# Shaping a nanobody against ferrous iron transport protein A

The target is ferrous iron transport protein A from Bacteroidota: MDLTALHKGQIAEIKCIKEGCPYEVKQRLLDLGFVAEANIRIQNISPLGDPIAYEIHRTLICLRHDDARYVQIEIKEGNDNE

The starting nanobody (VHH) is: QVQLQESGGGLVQAGDSLRLSCAASGRISSDYFLGWFRQAPGKEREFVAASHSFDHVADSVKGRFTISRNNAKNTVYLQMNSLKPEDTAVYYCVALKAGGAFNLQAPGEYDYWGQGTQVTVSS

This is the structural model for those sequences.
Amino acid sequence: MDLTALHKGQIAEIKCIKEGCPYEVKQRLLDLGFVAEANIRIQNISPLGDPIAYEIHRTLICLRHDDARYVQIEIKEGNDNE
Amino acid sequence: QVQLQESGGGLVQAGDSLRLSCAASGRISSDYFLGWFRQAPGKEREFVAASHSFDHVADSVKGRFTISRNNAKNTVYLQMNSLKPEDTAVYYCVALKAGGAFNLQAPGEYDYWGQGTQVTVSS
């Protein structure tokens, strides 16, 4: 599943950046910490649902829905008992 | 194309409140993040707050500082309550056109910077 499926209150692990992501977008995401095994959660959602502020390694990254589609994730079942 | 003019700084006592204003000129739209950084003497620029379709305030000032925005006036405000001597800094208004992915708290992401307004909090 991609990052657009993540809801507030969930924690996910990043798996990879989707094939087909434009090179410059992929490099930017990797530079911002969107790397395999990184944990990600939603910090803030705008009233219109876009952009969303995500927390990765205690860094706040703003990302639009169009770019979030390229981020593959797995929802974690930890203490949240999903 | 975007110019930012801060106002409202000054000298206050610990425990006082101040409200900073920043008027943006040029073609500002609702897709700009408007916000505040500060720089204390001998320190790096520190993220304080930013406003877009949502607001975010740095943990160091959460509960004391509030950001608000008037899109019709292209103006962003920083309400600073319960001021402490460690809040002493030059406060910069900043703007970033939202697009792509970016680190909200990194000064290098922001394209436009005001001249800064001095806030001094005496004990």

The site centers on a target strand, Thr59 to Leu63, followed by Arg64. Helical residues Val25, Arg28, Leu32 and Asp67 lie to one side, and the stretch from Gln43 to Ala53 to the other. The nanobody's CDR3 pairs with the central strand through its backbone, while CDR2 rests against target Asn44, Ser46, Pro51 and Ala53.

All structures and binding effects here are computed estimates, and only experiments could confirm them. Numbering is sequential along each chain, not an antibody scheme. Each variant substitutes nanobody residues in the incumbent, the best design so far, and is compared with it.

## 1. p.Phe33Tyr + p.Phe54Leu + p.Asp55Ser + p.Glu109Asp

Predicted affinity is much lower, and the complex cannot be modeled reliably. Leucine offers less surface than the CDR2 ring lying against target Asn44, Ser46 and Ala53, and the shorter Asp109 may struggle to reach target Arg28. The starting design stays.

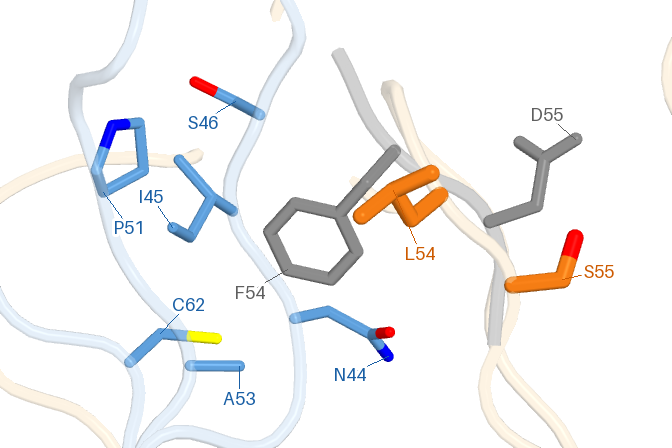
p.Phe54Leu + p.Asp55Ser near target Asn44, Ser46 and Ala53, with old side chains gray, new ones orange and target residues blue. The close-ups each come from a single predicted structure, whose polar contacts are dashed; a bond that most other predictions lack is treated as absent in the text.

## 2. p.His52Met + p.Ala101Glu + p.Phe102Tyr

This variant is a poorer predicted binder and is dropped. Its pose is uncertain, but the nanobody's Ala101 bonded to target Arg28 through its backbone, and a glutamate there might be repelled by nearby target Asp67.

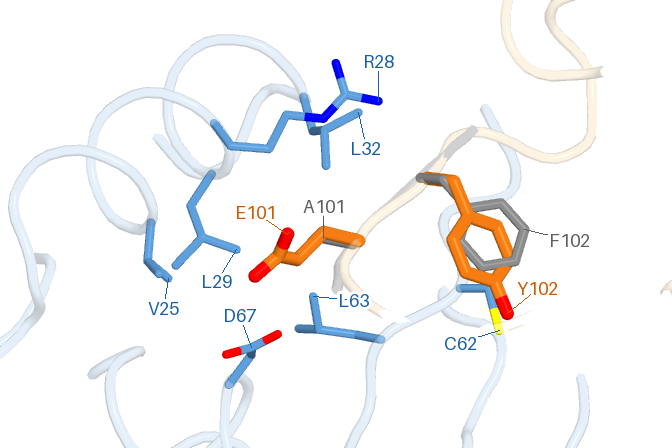
p.Ala101Glu + p.Phe102Tyr near target Arg28, Cys62 and Asp67.

## 3. p.Phe54Asp + p.Asp55Gln + p.Gly99Lys + p.Gly100Glu

These substitutions are expected to reduce affinity sharply, and no dependable pose emerges. A charge replaces the CDR2 ring, while long side chains replace the CDR3 glycines skimming target Arg64. Lost packing or crowding could be responsible.

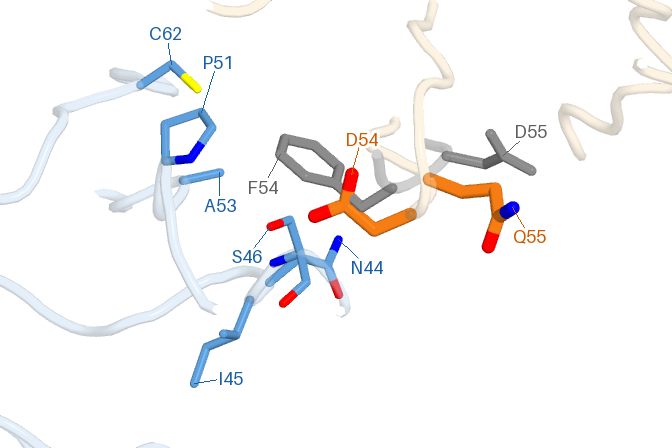
p.Phe54Asp + p.Asp55Gln near target Asn44, Ser46 and Ala53.

## 4. p.Gly100Ser + p.Ala101Arg + p.Gln105Met

Predicted affinity is higher, making this variant the incumbent. In CDR3, Arg101 extends well beyond alanine, lying along target Val25, Arg28 and Leu32 and forming a salt bridge with Asp67. Arginine suits such a spot because its aliphatic stem can pack while its tip pairs with an acid.

The nanobody's Ser100 gains a main-chain hydrogen bond with target Arg64, and its Met105 covers target Thr59 as well as Leu60. All three substitutions may contribute.

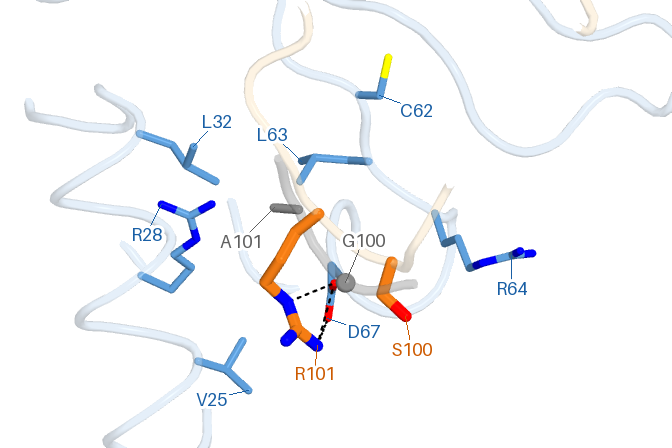
p.Ala101Arg + p.Gly100Ser near target Val25, Arg28, Leu32, Arg64 and Asp67.

## 5. p.Asp55Tyr + p.Asp59Gln + p.Gly99Tyr + p.Phe102Trp

The result is a far poorer predicted binder. The nanobody's Trp102 keeps its backbone bond to target Cys62 but loses the packing, and its Gln59 gives up a salt bridge with target Arg58. CDR3 also loses the bond from Ser100 to target Arg64, suggesting that the bulky rings displace the loop. New CDR2 bonds to target Asn44 apparently cannot compensate.

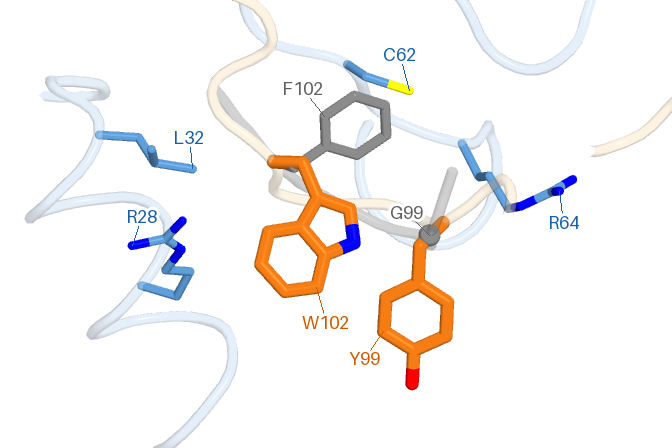
p.Phe102Trp + p.Gly99Tyr near target Arg28, Leu32, Cys62 and Arg64.

## 6. p.Asp59Thr + p.Ser100Thr + p.Asn103His

Predicted affinity falls steeply, leaving the binding mode unresolved. In the incumbent, Asn103 hydrogen-bonds to target Thr59 and rests on Ile61, a fit histidine may not reproduce. The nanobody also loses its acidic partner for target Arg58.

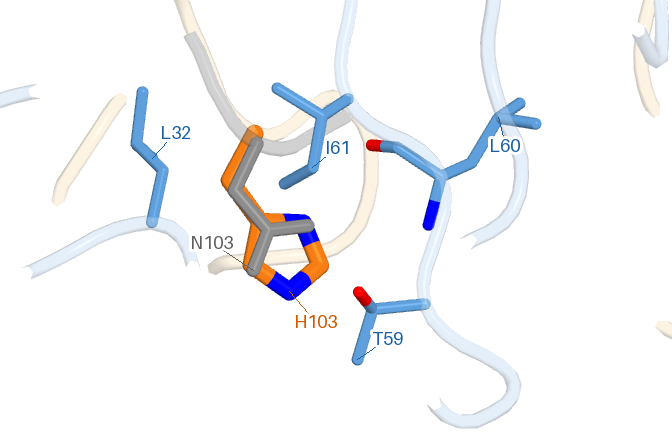
p.Asn103His near target Thr59, Leu60 and Ile61.

## 7. p.His56Val + p.Ser100Trp + p.Met105Ser

This combination is expected to reduce affinity greatly, and its placement is unreliable. Tryptophan may crowd CDR3 beside target Arg64, while serine offers little of methionine's cover for target Thr59 and Leu60. The effect of valine in CDR2 cannot be separated out.

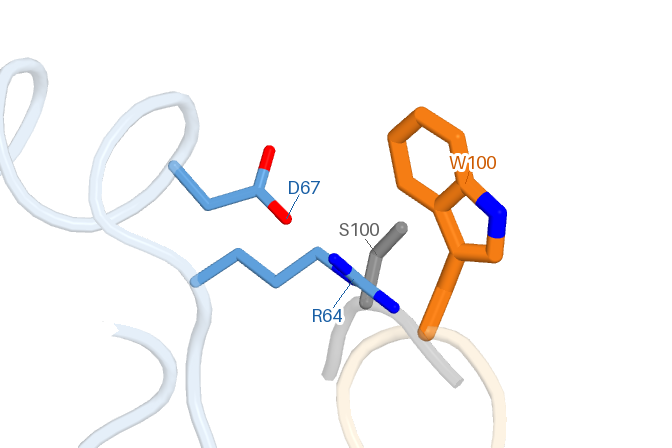
p.Ser100Trp near target Arg64 and Asp67.

## 8. p.Gly99Pro + p.Leu104Arg + p.Glu109Asp

Here predicted affinity is far lower, with no trustworthy pose. The nanobody's Leu104 both pairs with the backbone of target Leu60 and leans on that residue, a nonpolar setting that probably disfavors arginine. The acid facing target Arg28 is also shortened.

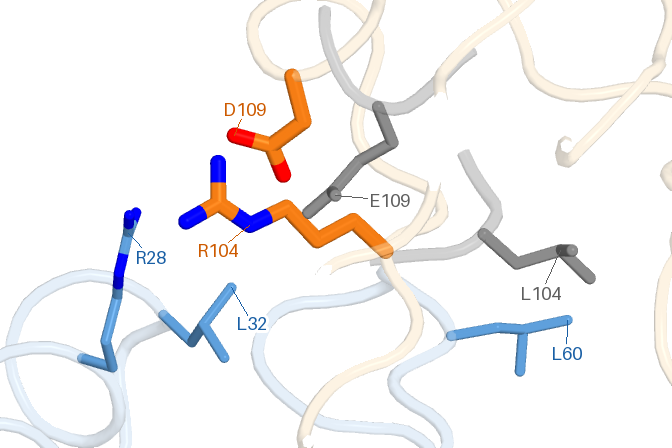
p.Leu104Arg + p.Glu109Asp near target Arg28, Leu32 and Leu60.

## 9. p.Phe54Tyr + p.Ser100Arg + p.Phe102Tyr

The variant is a much poorer predicted binder, without a settled pose. It brings a positive charge close to target Arg64 and adds hydroxyls to both rings that touched target Cys62. The loss cannot be assigned to any one change.

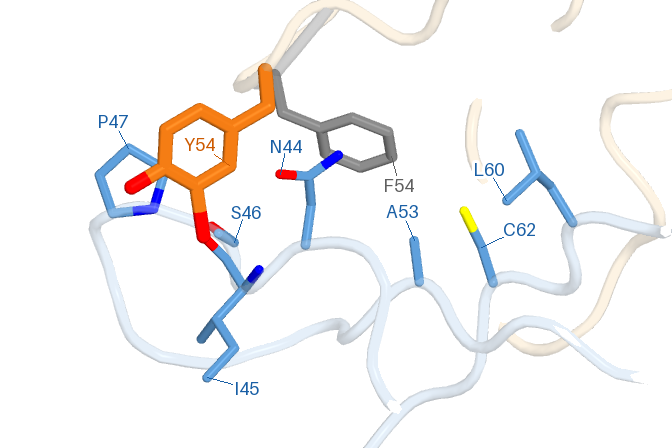
p.Phe54Tyr near target Asn44, Ser46, Ala53 and Cys62.

## 10. p.Ser100Gln + p.Arg101Tyr + p.Glu109Lys

A large reduction in affinity is expected. The model is too uncertain to show new contacts, but the nanobody's Tyr101 cannot form a salt bridge with target Asp67, and its Lys109 would face target Arg28 with a like charge.

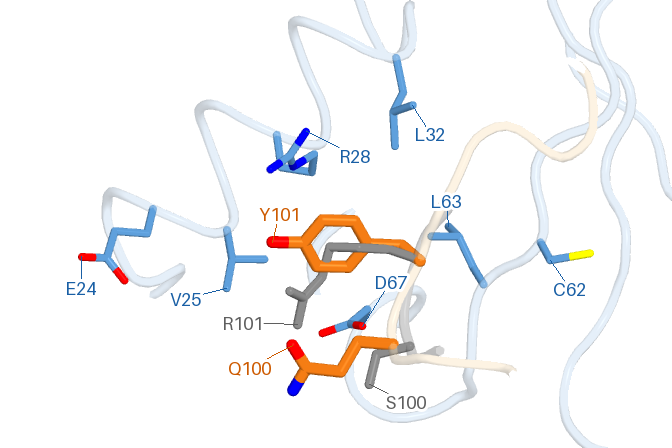
p.Arg101Tyr + p.Ser100Gln near target Val25, Arg28, Leu32 and Asp67.

## 11. p.Phe54Ile + p.Arg101Gly + p.Phe102Tyr

Predicted affinity is markedly lower. The nanobody's Ile54 still lies against target Asn44 and Ala53, and its Tyr102 keeps phenylalanine's contacts with target Cys62. Gly101 of CDR3, however, makes only backbone bonds, forfeiting the helical packing and the salt bridge to target Asp67. That is a likely cost, alongside the lost bond from Ser100 to target Arg64.

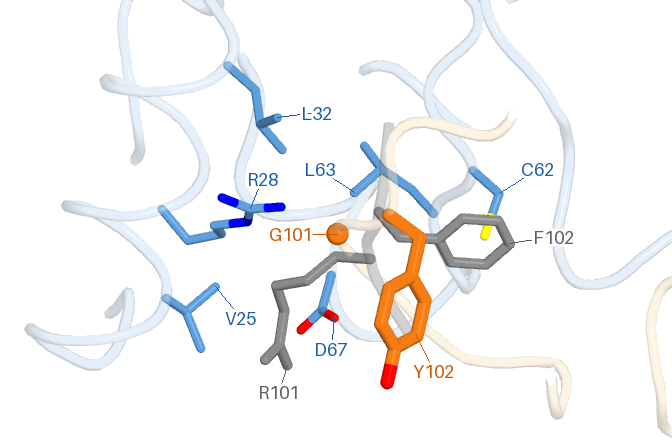
p.Arg101Gly + p.Phe102Tyr near target Arg28, Leu32, Cys62 and Asp67.

## 12. p.His52Tyr + p.His56Val + p.Ala98Pro

These substitutions are expected to enhance affinity, and all are carried forward. The incumbent's His52 had no persistent contact, whereas Tyr52 settles against target Pro51, a favorable partner for aromatic rings. The nanobody's Val56 gives up target Gln43 but keeps Leu60. Its Pro98 only grazes target Arg64, though it may stiffen CDR3. Val56 also appeared in variant 7, so the companion changes probably explain that loss.

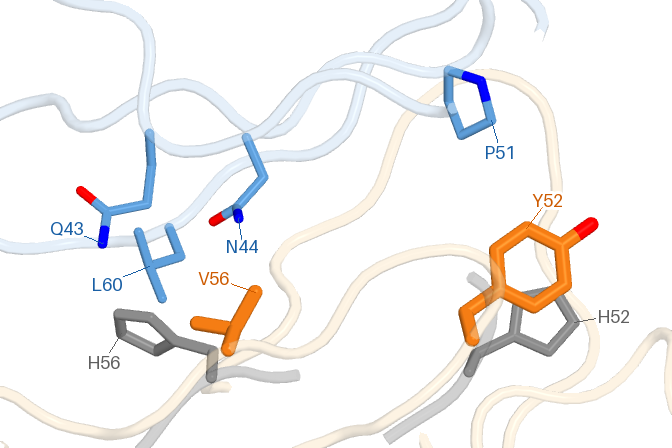
p.His56Val + p.His52Tyr near target Gln43, Pro51 and Leu60.

## 13. p.Tyr52Asp + p.Pro98Met + p.Arg101Asn + p.Asn103Gln

This is a substantially poorer predicted binder. The nanobody's Asp52 loses contact with target Pro51. Its Asn101 hydrogen-bonds to target Arg28 and Asp67 and still touches Leu32, but lacks arginine's reach and charge. With Gln103 preserving the contact on target Ile61, the changes at 52 and 101 are the likelier causes.

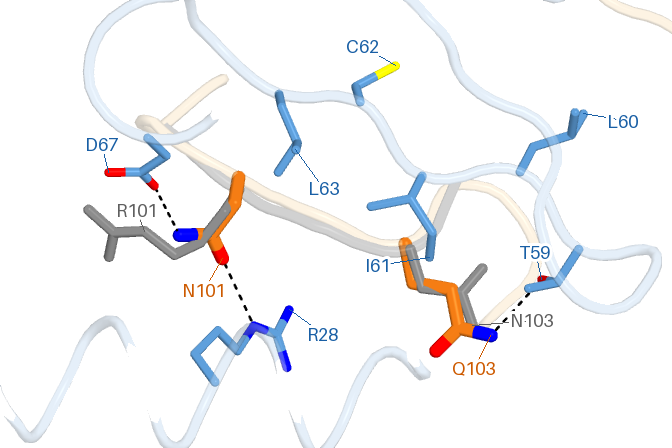
p.Arg101Asn + p.Asn103Gln near target Arg28, Ile61 and Asp67.

## 14. p.Ile28Thr + p.Tyr32Leu + p.Phe54Tyr + p.Asp55Asn

A better predicted binder results and becomes the incumbent. In CDR2, Tyr54 retains phenylalanine's contacts, adds target Ile45 and hydrogen-bonds to the backbone of target Pro51. Asn55 keeps the aspartate's backbone bond to target Asn44, and neither CDR1 substitution makes lasting contact.

Tyrosine's ring and hydroxyl offer the clearest explanation, though it is not tested alone. Its presence in variant 9 suggests that the benefit depends on the surrounding residues.

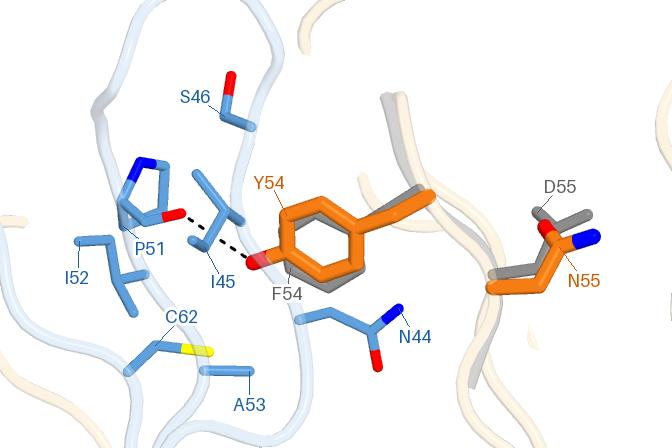
p.Phe54Tyr + p.Asp55Asn near target Asn44, Ile45, Ser46, Pro51 and Ala53.

## 15. p.Asp59Ala + p.Gly99Pro + p.Ser100Gly + p.Phe102Met

Predicted affinity drops considerably, even though the nanobody sheds an acid that now sits near target Glu55. In CDR3, Gly100 keeps its backbone bond to target Arg64, but Pro99 loses glycine's, and Met102 no longer packs against target Cys62. The nanobody's Tyr54 also loses its hydrogen bond, hinting at a wider shift.

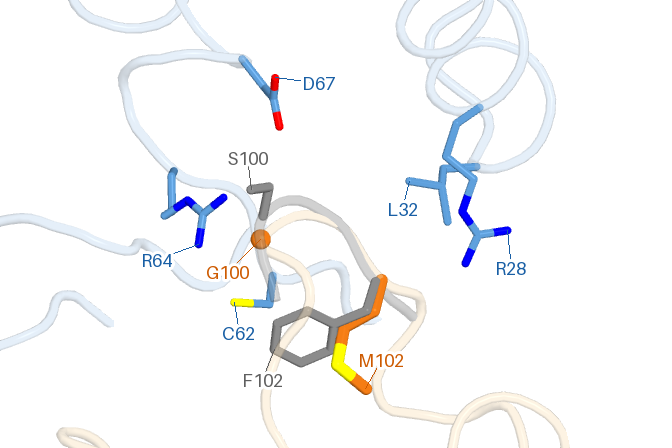
p.Phe102Met + p.Ser100Gly near target Cys62, Arg64 and Asp67.

## 16. p.Tyr54Gln + p.Val56Ile + p.Ser100Phe + p.Leu104Ile

These changes are expected to reduce affinity heavily. Of tyrosine's broad footprint, the nanobody's Gln54 retains only target Asn44, and its Ile56 merely brushes target Leu60. In CDR3, Phe100 and Ile104 preserve the earlier contacts, so the loss probably arises in CDR2.

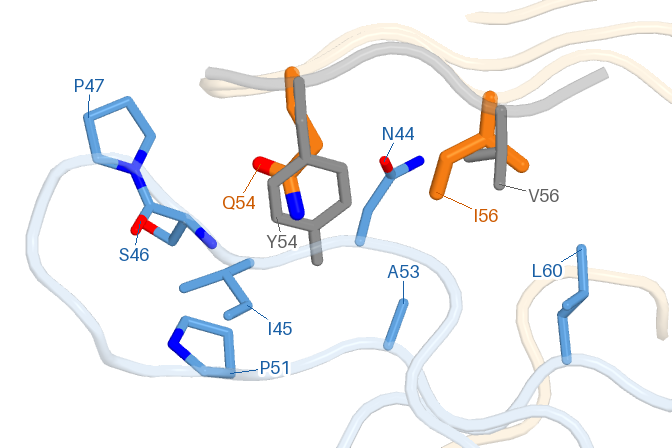
p.Tyr54Gln + p.Val56Ile near target Asn44, Ser46, Pro51, Ala53 and Leu60.

## The resulting design

The best design is variant 14, which also carries the substitutions of variants 4 and 12: QVQLQESGGGLVQAGDSLRLSCAASGRTSSDLFLGWFRQAPGKEREFVAASYSYNVVADSVKGRFTISRNNAKNTVYLQMNSLKPEDTAVYYCVALKPGSRFNLMAPGEYDYWGQGTQVTVSS

Its predicted affinity is much higher than the starting nanobody's, and its interface is modeled with confidence.

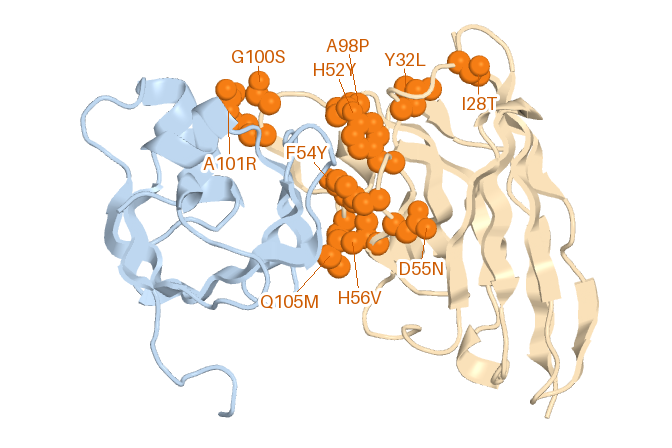
The final complex, with the target pale blue, the nanobody pale orange and side chains that differ from the start as orange spheres.

## What this target wants

The predictions favor a CDR3 whose backbone pairs with target Leu60, Cys62 and Arg64 through nanobody positions 104, 102 and 100. The best design has small residues at 99 and 100, phenylalanine at 102 and nonpolar side chains at 104 and 105. Position 101 appears to need arginine's length and charge to cross the helical patch and reach target Asp67, while Glu109 answers target Arg28.

In CDR2, the models favor aromatic rings, with Tyr52 against target Pro51 and Tyr54 across target Asn44, Ile45, Ser46 and Ala53. A compact Val56 suits target Leu60.

They argue against removing those rings, replacing Arg101 or Phe102, enlarging Gly99, putting a charge at 104, and shortening or reversing the acid at 109. Since every variant combines substitutions, each of these preferences remains an inference.